A glutamate in a loop of the divalent-cation tolerance protein CutA, from Hyphomicrobiales, lay at the centre of this binding site, where two loops of a 125-residue nanobody converged on it.

Target sequence: MGTPMENADRPVLIYATFPTLEEAKRVGSTLVSQRLAACVNVFPGMISIYQWKGAQAEDNEVAMIIKTRAGLADAVMTETKKQHPHEVPALLVLPTEGGSDDYCAWIMSETKDGGV

Starting nanobody: EVQLVESGGGLVQPGGSLRLSCAASGFTSSIGYSAWFRQAPGKEREGVSGISDIKGRTYYADSVKGRFTISSDNAKNTVYLQMNSLRPEDTAVYYCARSTNPRIYGIDEDWMEYWGKGTLVTVSS

All structures and binding effects described here were predicted by computer, and none was measured. Residues are numbered sequentially along each chain, without an antibody numbering scheme.

That glutamate, E87, belonged to the target's loop from H84 to V88, with Y50, W52, D59 and E61 on strands nearby. Each trial changed the reference, meaning the best design so far, and was compared with it.

Trial 1 combined G32E, R103F and Y105W. G32 had grazed the target's E87, R103 had formed a salt bridge with E61 and rested on Y50 and H86, and Y105 had lain against P19, P85 and H86. Predicted binding was much weaker, with no reliable pose. Removing a salt bridge and adding an acid near E87 may both have hurt.

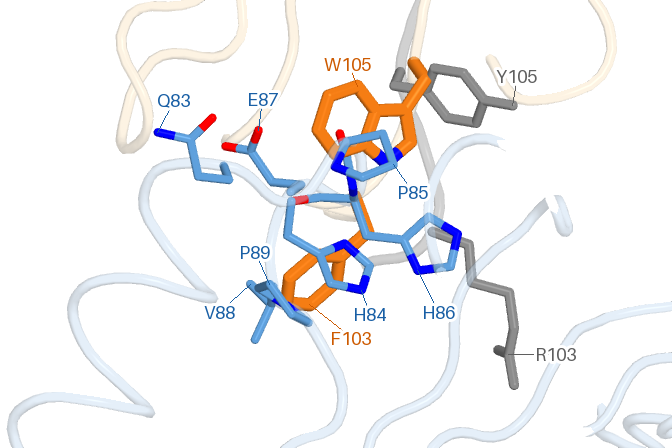
R103F and Y105W overlaid on the reference pose near target residues Q83 to P89, with old side chains gray, new ones orange and the target's blue. In every panel, a dashed line is a polar contact in that particular model; the description keeps to bonds found in a majority of the models.

Trial 2 tried N101L, Y105F and D110V. N101 had touched the target's W52, Y105 its P19, P85 and H86, and D110 had made a backbone hydrogen bond to K53. The modelled interaction got weaker, and the binder could not be placed with confidence. Each change removed a polar group, but their effects could not be separated.

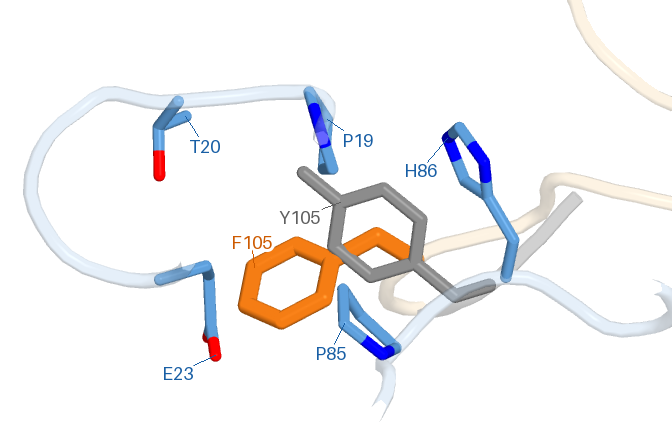
Y105F overlaid on the reference pose by the target's P19, E23, P85 and H86.

Trial 3 paired N101M, at the contact with the target's W52, with M112K, where the backbone had bonded to K53. The pair was predicted to be very damaging and left the pose uncertain. The new lysine may have been repelled by K53.

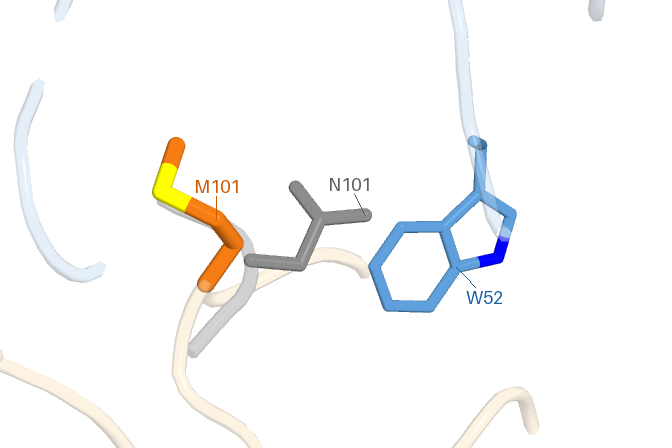
N101M overlaid on the reference pose beside the target's W52.

Trial 4 made R57H and P102W. R57 had hydrogen-bonded to the target's backbone at K82 and H84, while P102 had sat against V88 and shared main-chain bonds with E87 and V88. The variant was predicted to bind far more weakly, without a dependable pose. Histidine has less reach than arginine, and tryptophan may have crowded the closely paired backbones.

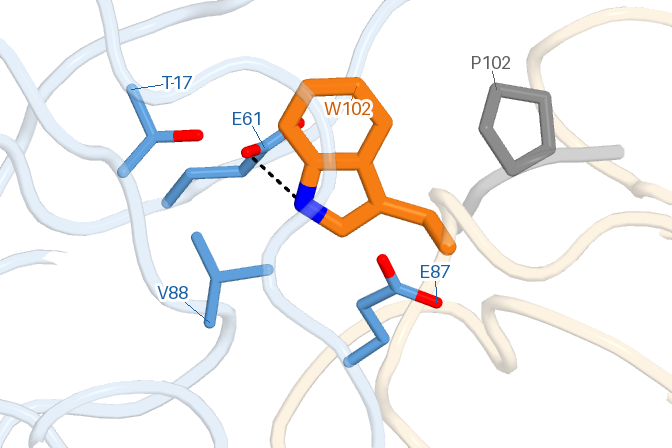
P102W among the target's T17, E61, E87 and V88.

Trial 5 tested I104Q alone. The isoleucine had leaned on the target's E87 and bonded to it main chain to main chain. Predicted binding was weaker and the pose unresolved. Glutamine could have made the same backbone bond, so isoleucine's branched, nonpolar shape probably mattered.

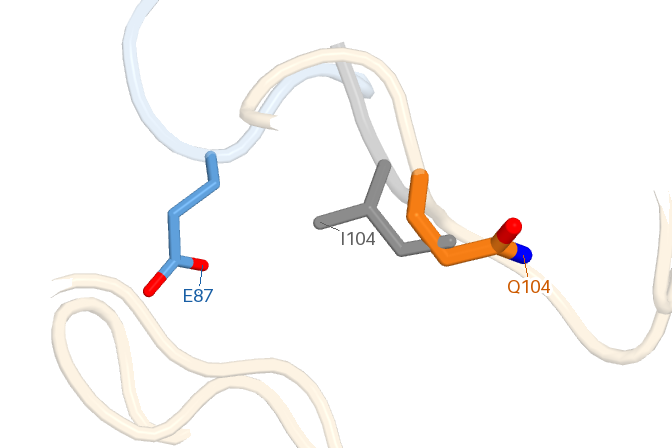
I104Q next to the target's E87.

Trial 6 brought together R57Q, R103L and D110G. The old residues had bonded, respectively, to the target's K82 and H84 backbone, to E61 and to K53. The modelled interaction got much weaker, and no trustworthy pose emerged. Losing both arginines plausibly cost attraction to this acidic site, and glycine may have loosened CDR3.

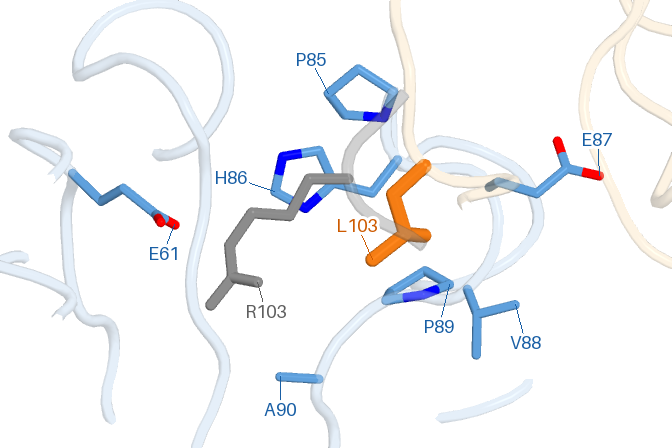
R103L overlaid on the reference pose near the target's E61 and P85 to A90.

Trial 7 introduced K55S, P102I and I104Y. K55 had hydrogen-bonded to the target's backbone at K81, H84 and H86, while P102 and I104 had held the main chain around E87. The set was predicted to be damaging, with no clear placement. Serine was probably too short to replace lysine, though either CDR3 change could also have been responsible.

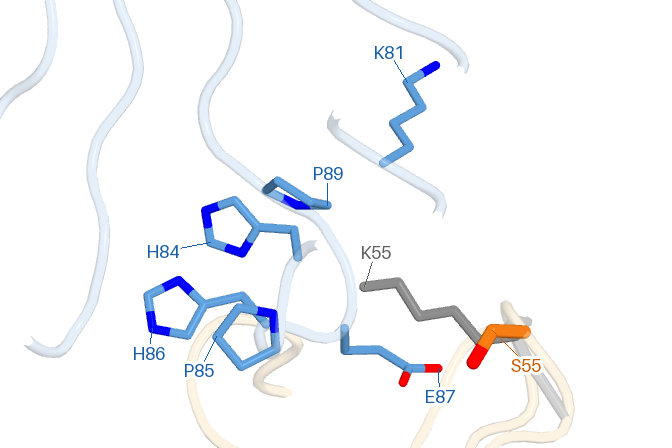
K55S overlaid on the reference pose by the target's K81, H84, H86 and E87.

Trial 8 made the single change G32R in CDR1, where glycine had only brushed the target's E87. This nanobody was predicted to bind more weakly and had no settled pose. A positive charge near E87 was apparently not enough in these surroundings.

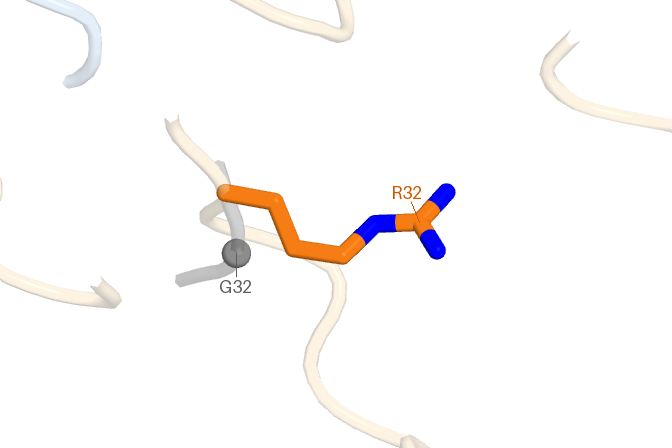
G32R, with no target residue close enough to be drawn.

Trial 9 tested W111Y in CDR3, where tryptophan had rested on the target's W52. The change was predicted to be advantageous, and the variant became the reference. Y111 hydrogen-bonded to the target's D59, and the binder's R103 gained a salt bridge to the same aspartate. A smaller ring tipped with a hydroxyl seemed to suit this spot, where aromatic and acidic residues met.

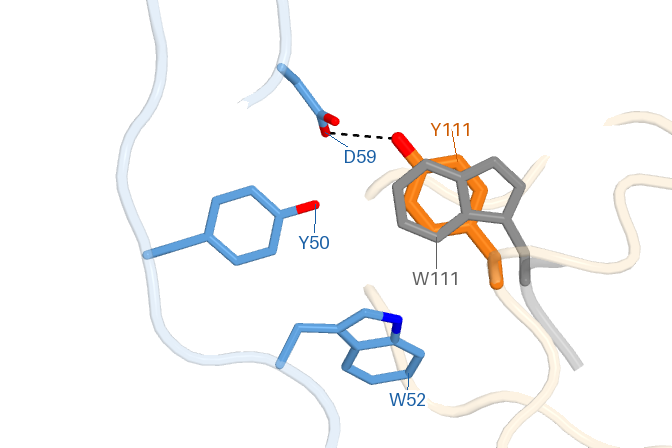
W111Y with the target's Y50, W52 and D59.

Trial 10 added I54N and D110S. I54 had pressed against the target's E87, and D110 by now only skimmed W52 and K53. Predicted binding was far weaker, with the pose in doubt. The contacts did not explain so large a loss, although D110 may have helped shape CDR3.

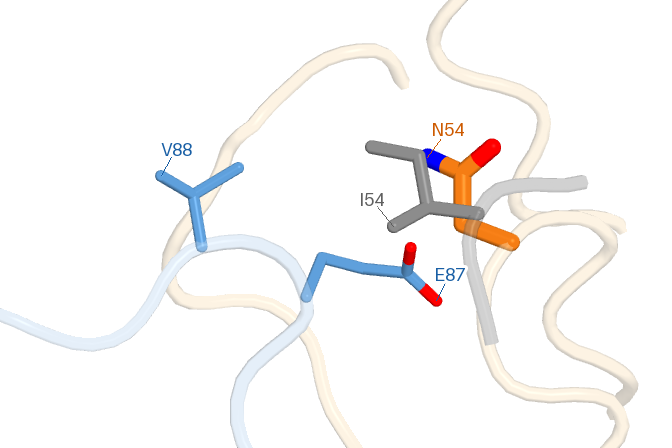
I54N near the target's E87 and V88.

Trial 11 applied G32R to the reference carrying Y111, in which glycine still only grazed the target's E87. The change was predicted to be strongly damaging and gave no reliable pose. Y111 evidently did not help accommodate the arginine.

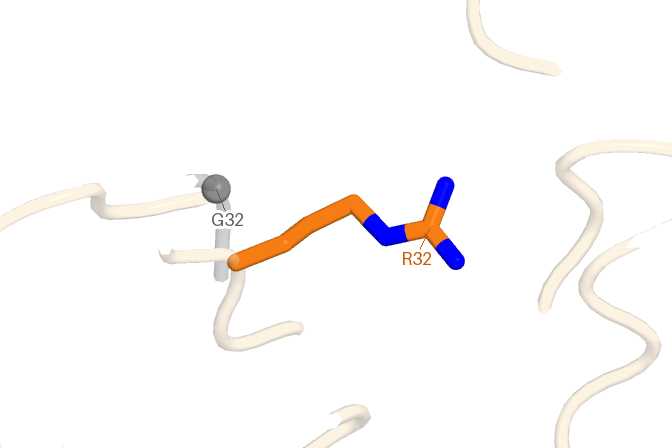
G32R, shown without target residues because none is near enough.

Trial 12 combined G32R, I54N and N101H. G32 had been at the fringe of the target's E87, I54 against it, and N101 against W52. The modelled interaction got stronger, and all three changes were carried forward.

R32 lay on the target's E87 and V88, N54 hydrogen-bonded to E87, and H101 bonded to Y50 while contacting both Y50 and W52. Elsewhere in the binder, K55 settled against H86 and R103 lost its bridge to D59. R57 traded its backbone bonds for a salt bridge with E23, close to the like charge of R26. Histidine, both aromatic and polar, may have anchored a pose that accommodated the other two changes, which had previously appeared only in variants with weaker predicted binding. No variant isolated it, however, so the gain belonged to the combination.

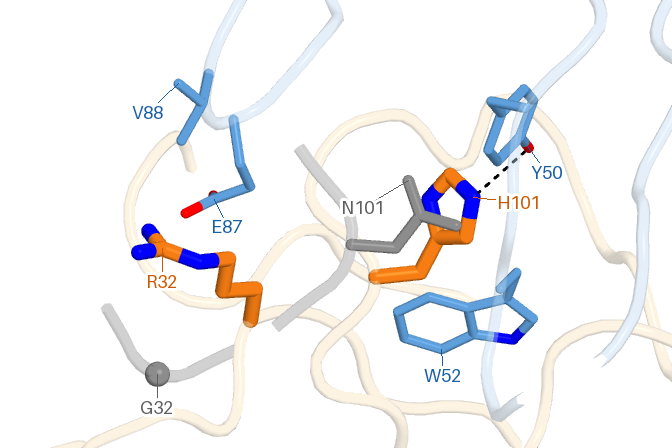
N101H and G32R with the target's Y50, W52, E87 and V88.

Trial 13 made R103Y and E113K. R103 had bridged to the target's E61 and contacted H86, while E113 had bridged to K53 and rested on W52 and K53. The variant was predicted to bind much more weakly, and its placement was uncertain. Both ion pairs were removed and a lysine was set near K53, which probably spoiled the charge match.

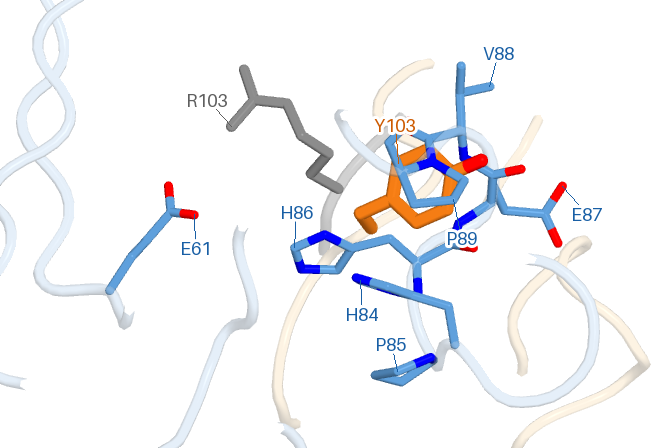
R103Y overlaid on the reference pose near the target's E61 and H84 to P89.

Trial 14 paired N54P with M112Y. N54 had hydrogen-bonded to the target's E87, whereas M112 no longer had a persistent contact. Predicted binding was stronger, and both changes entered the reference.

P54 made only glancing contact with E87, but the binder's Y33 now lay against that glutamate and bonded to its backbone. Y112 made a backbone hydrogen bond to the target's K53. Meanwhile R103 lost a backbone bond to H86, and Y111 lost a bond to Y50 and its contact with W52. Proline may have stiffened CDR2 in a useful shape, though the tyrosine could equally have supplied the gain.

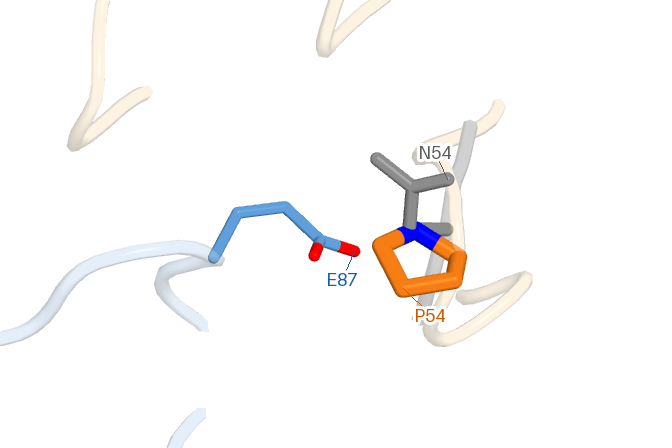
N54P beside the target's E87.

Trial 15 tried S52A and D53P in CDR2. Both old residues had hydrogen-bonded to the target's E87, D53 through the backbone. The modelled interaction got far weaker, with no credible pose. Alanine lacks a hydroxyl and proline a backbone NH, so the glutamate probably lost hydrogen-bond donors.

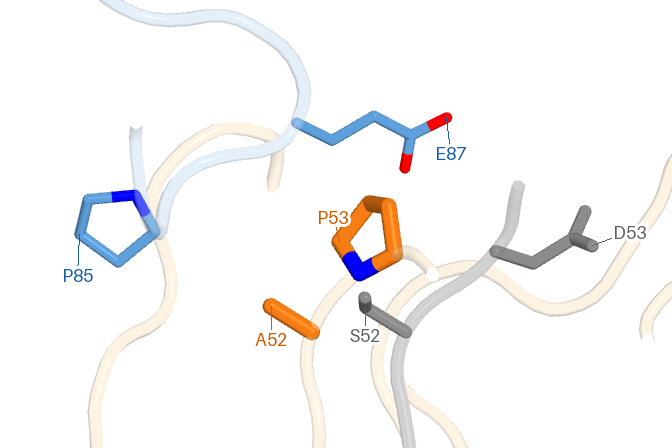
S52A and D53P by the target's P85 and E87.

Trial 16 combined K55Y and P102M. K55 had bonded to the target's backbone at K81, H84 and H86 and also contacted E87, while P102 had paired with the main chain of E87 and V88. The changes were predicted to be very damaging, and the pose was unresolved. Tyrosine probably could not mimic a compact ammonium group among backbone carbonyls, and methionine lacked proline's rigidity.

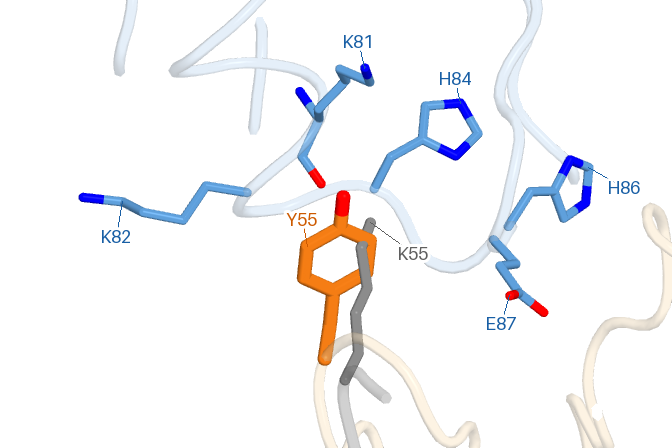
K55Y among the target's K81, K82, H84, H86 and E87.

The best design overall came from trial 14 and differed from the start by G32R, I54P, N101H, W111Y and M112Y. It was predicted to bind far more tightly than the starting nanobody, with a confidently modelled interface.

Final nanobody: EVQLVESGGGLVQPGGSLRLSCAASGFTSSIRYSAWFRQAPGKEREGVSGISDPKGRTYYADSVKGRFTISSDNAKNTVYLQMNSLRPEDTAVYYCARSTHPRIYGIDEDYYEYWGKGTLVTVSS

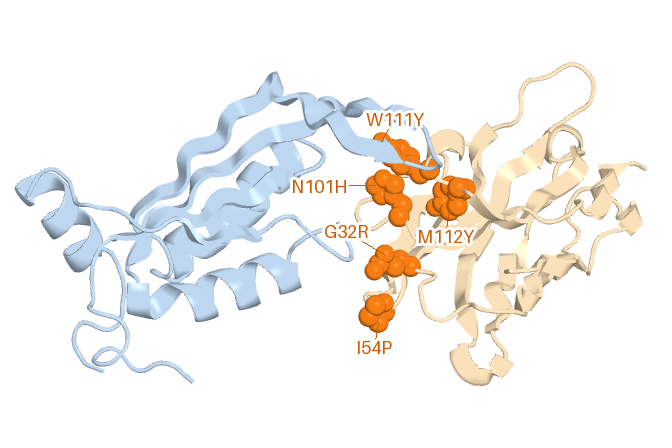
The final complex, with the target pale blue, the binder pale orange and side chains that differ from the start as orange spheres.

Against this target, the predictions favored surrounding E87 with hydrogen bonds from the binder's Y33, S52 and D53, while K55 reached the neighboring backbone and P102 paired with E87 and V88. Isoleucine was preferred to glutamine at 104. Near the target's Y50, W52 and D59, they favored polar rings, namely tyrosine at 111 and, as part of a combination, histidine at 101. Y105 covered the target's P19, T20 and P85 and bonded to E23. The favored charges were complementary, with the binder's R57 facing E23, R103 facing E61 and E113 near K53.

The predictions argued against variants that removed those charges, enlarged P102, stripped donors from around E87 or put lysine near the target's K53, although these changes were tested only in groups. Arginine at 32 was favored only alongside other changes, so it should be judged together with the surrounding loops.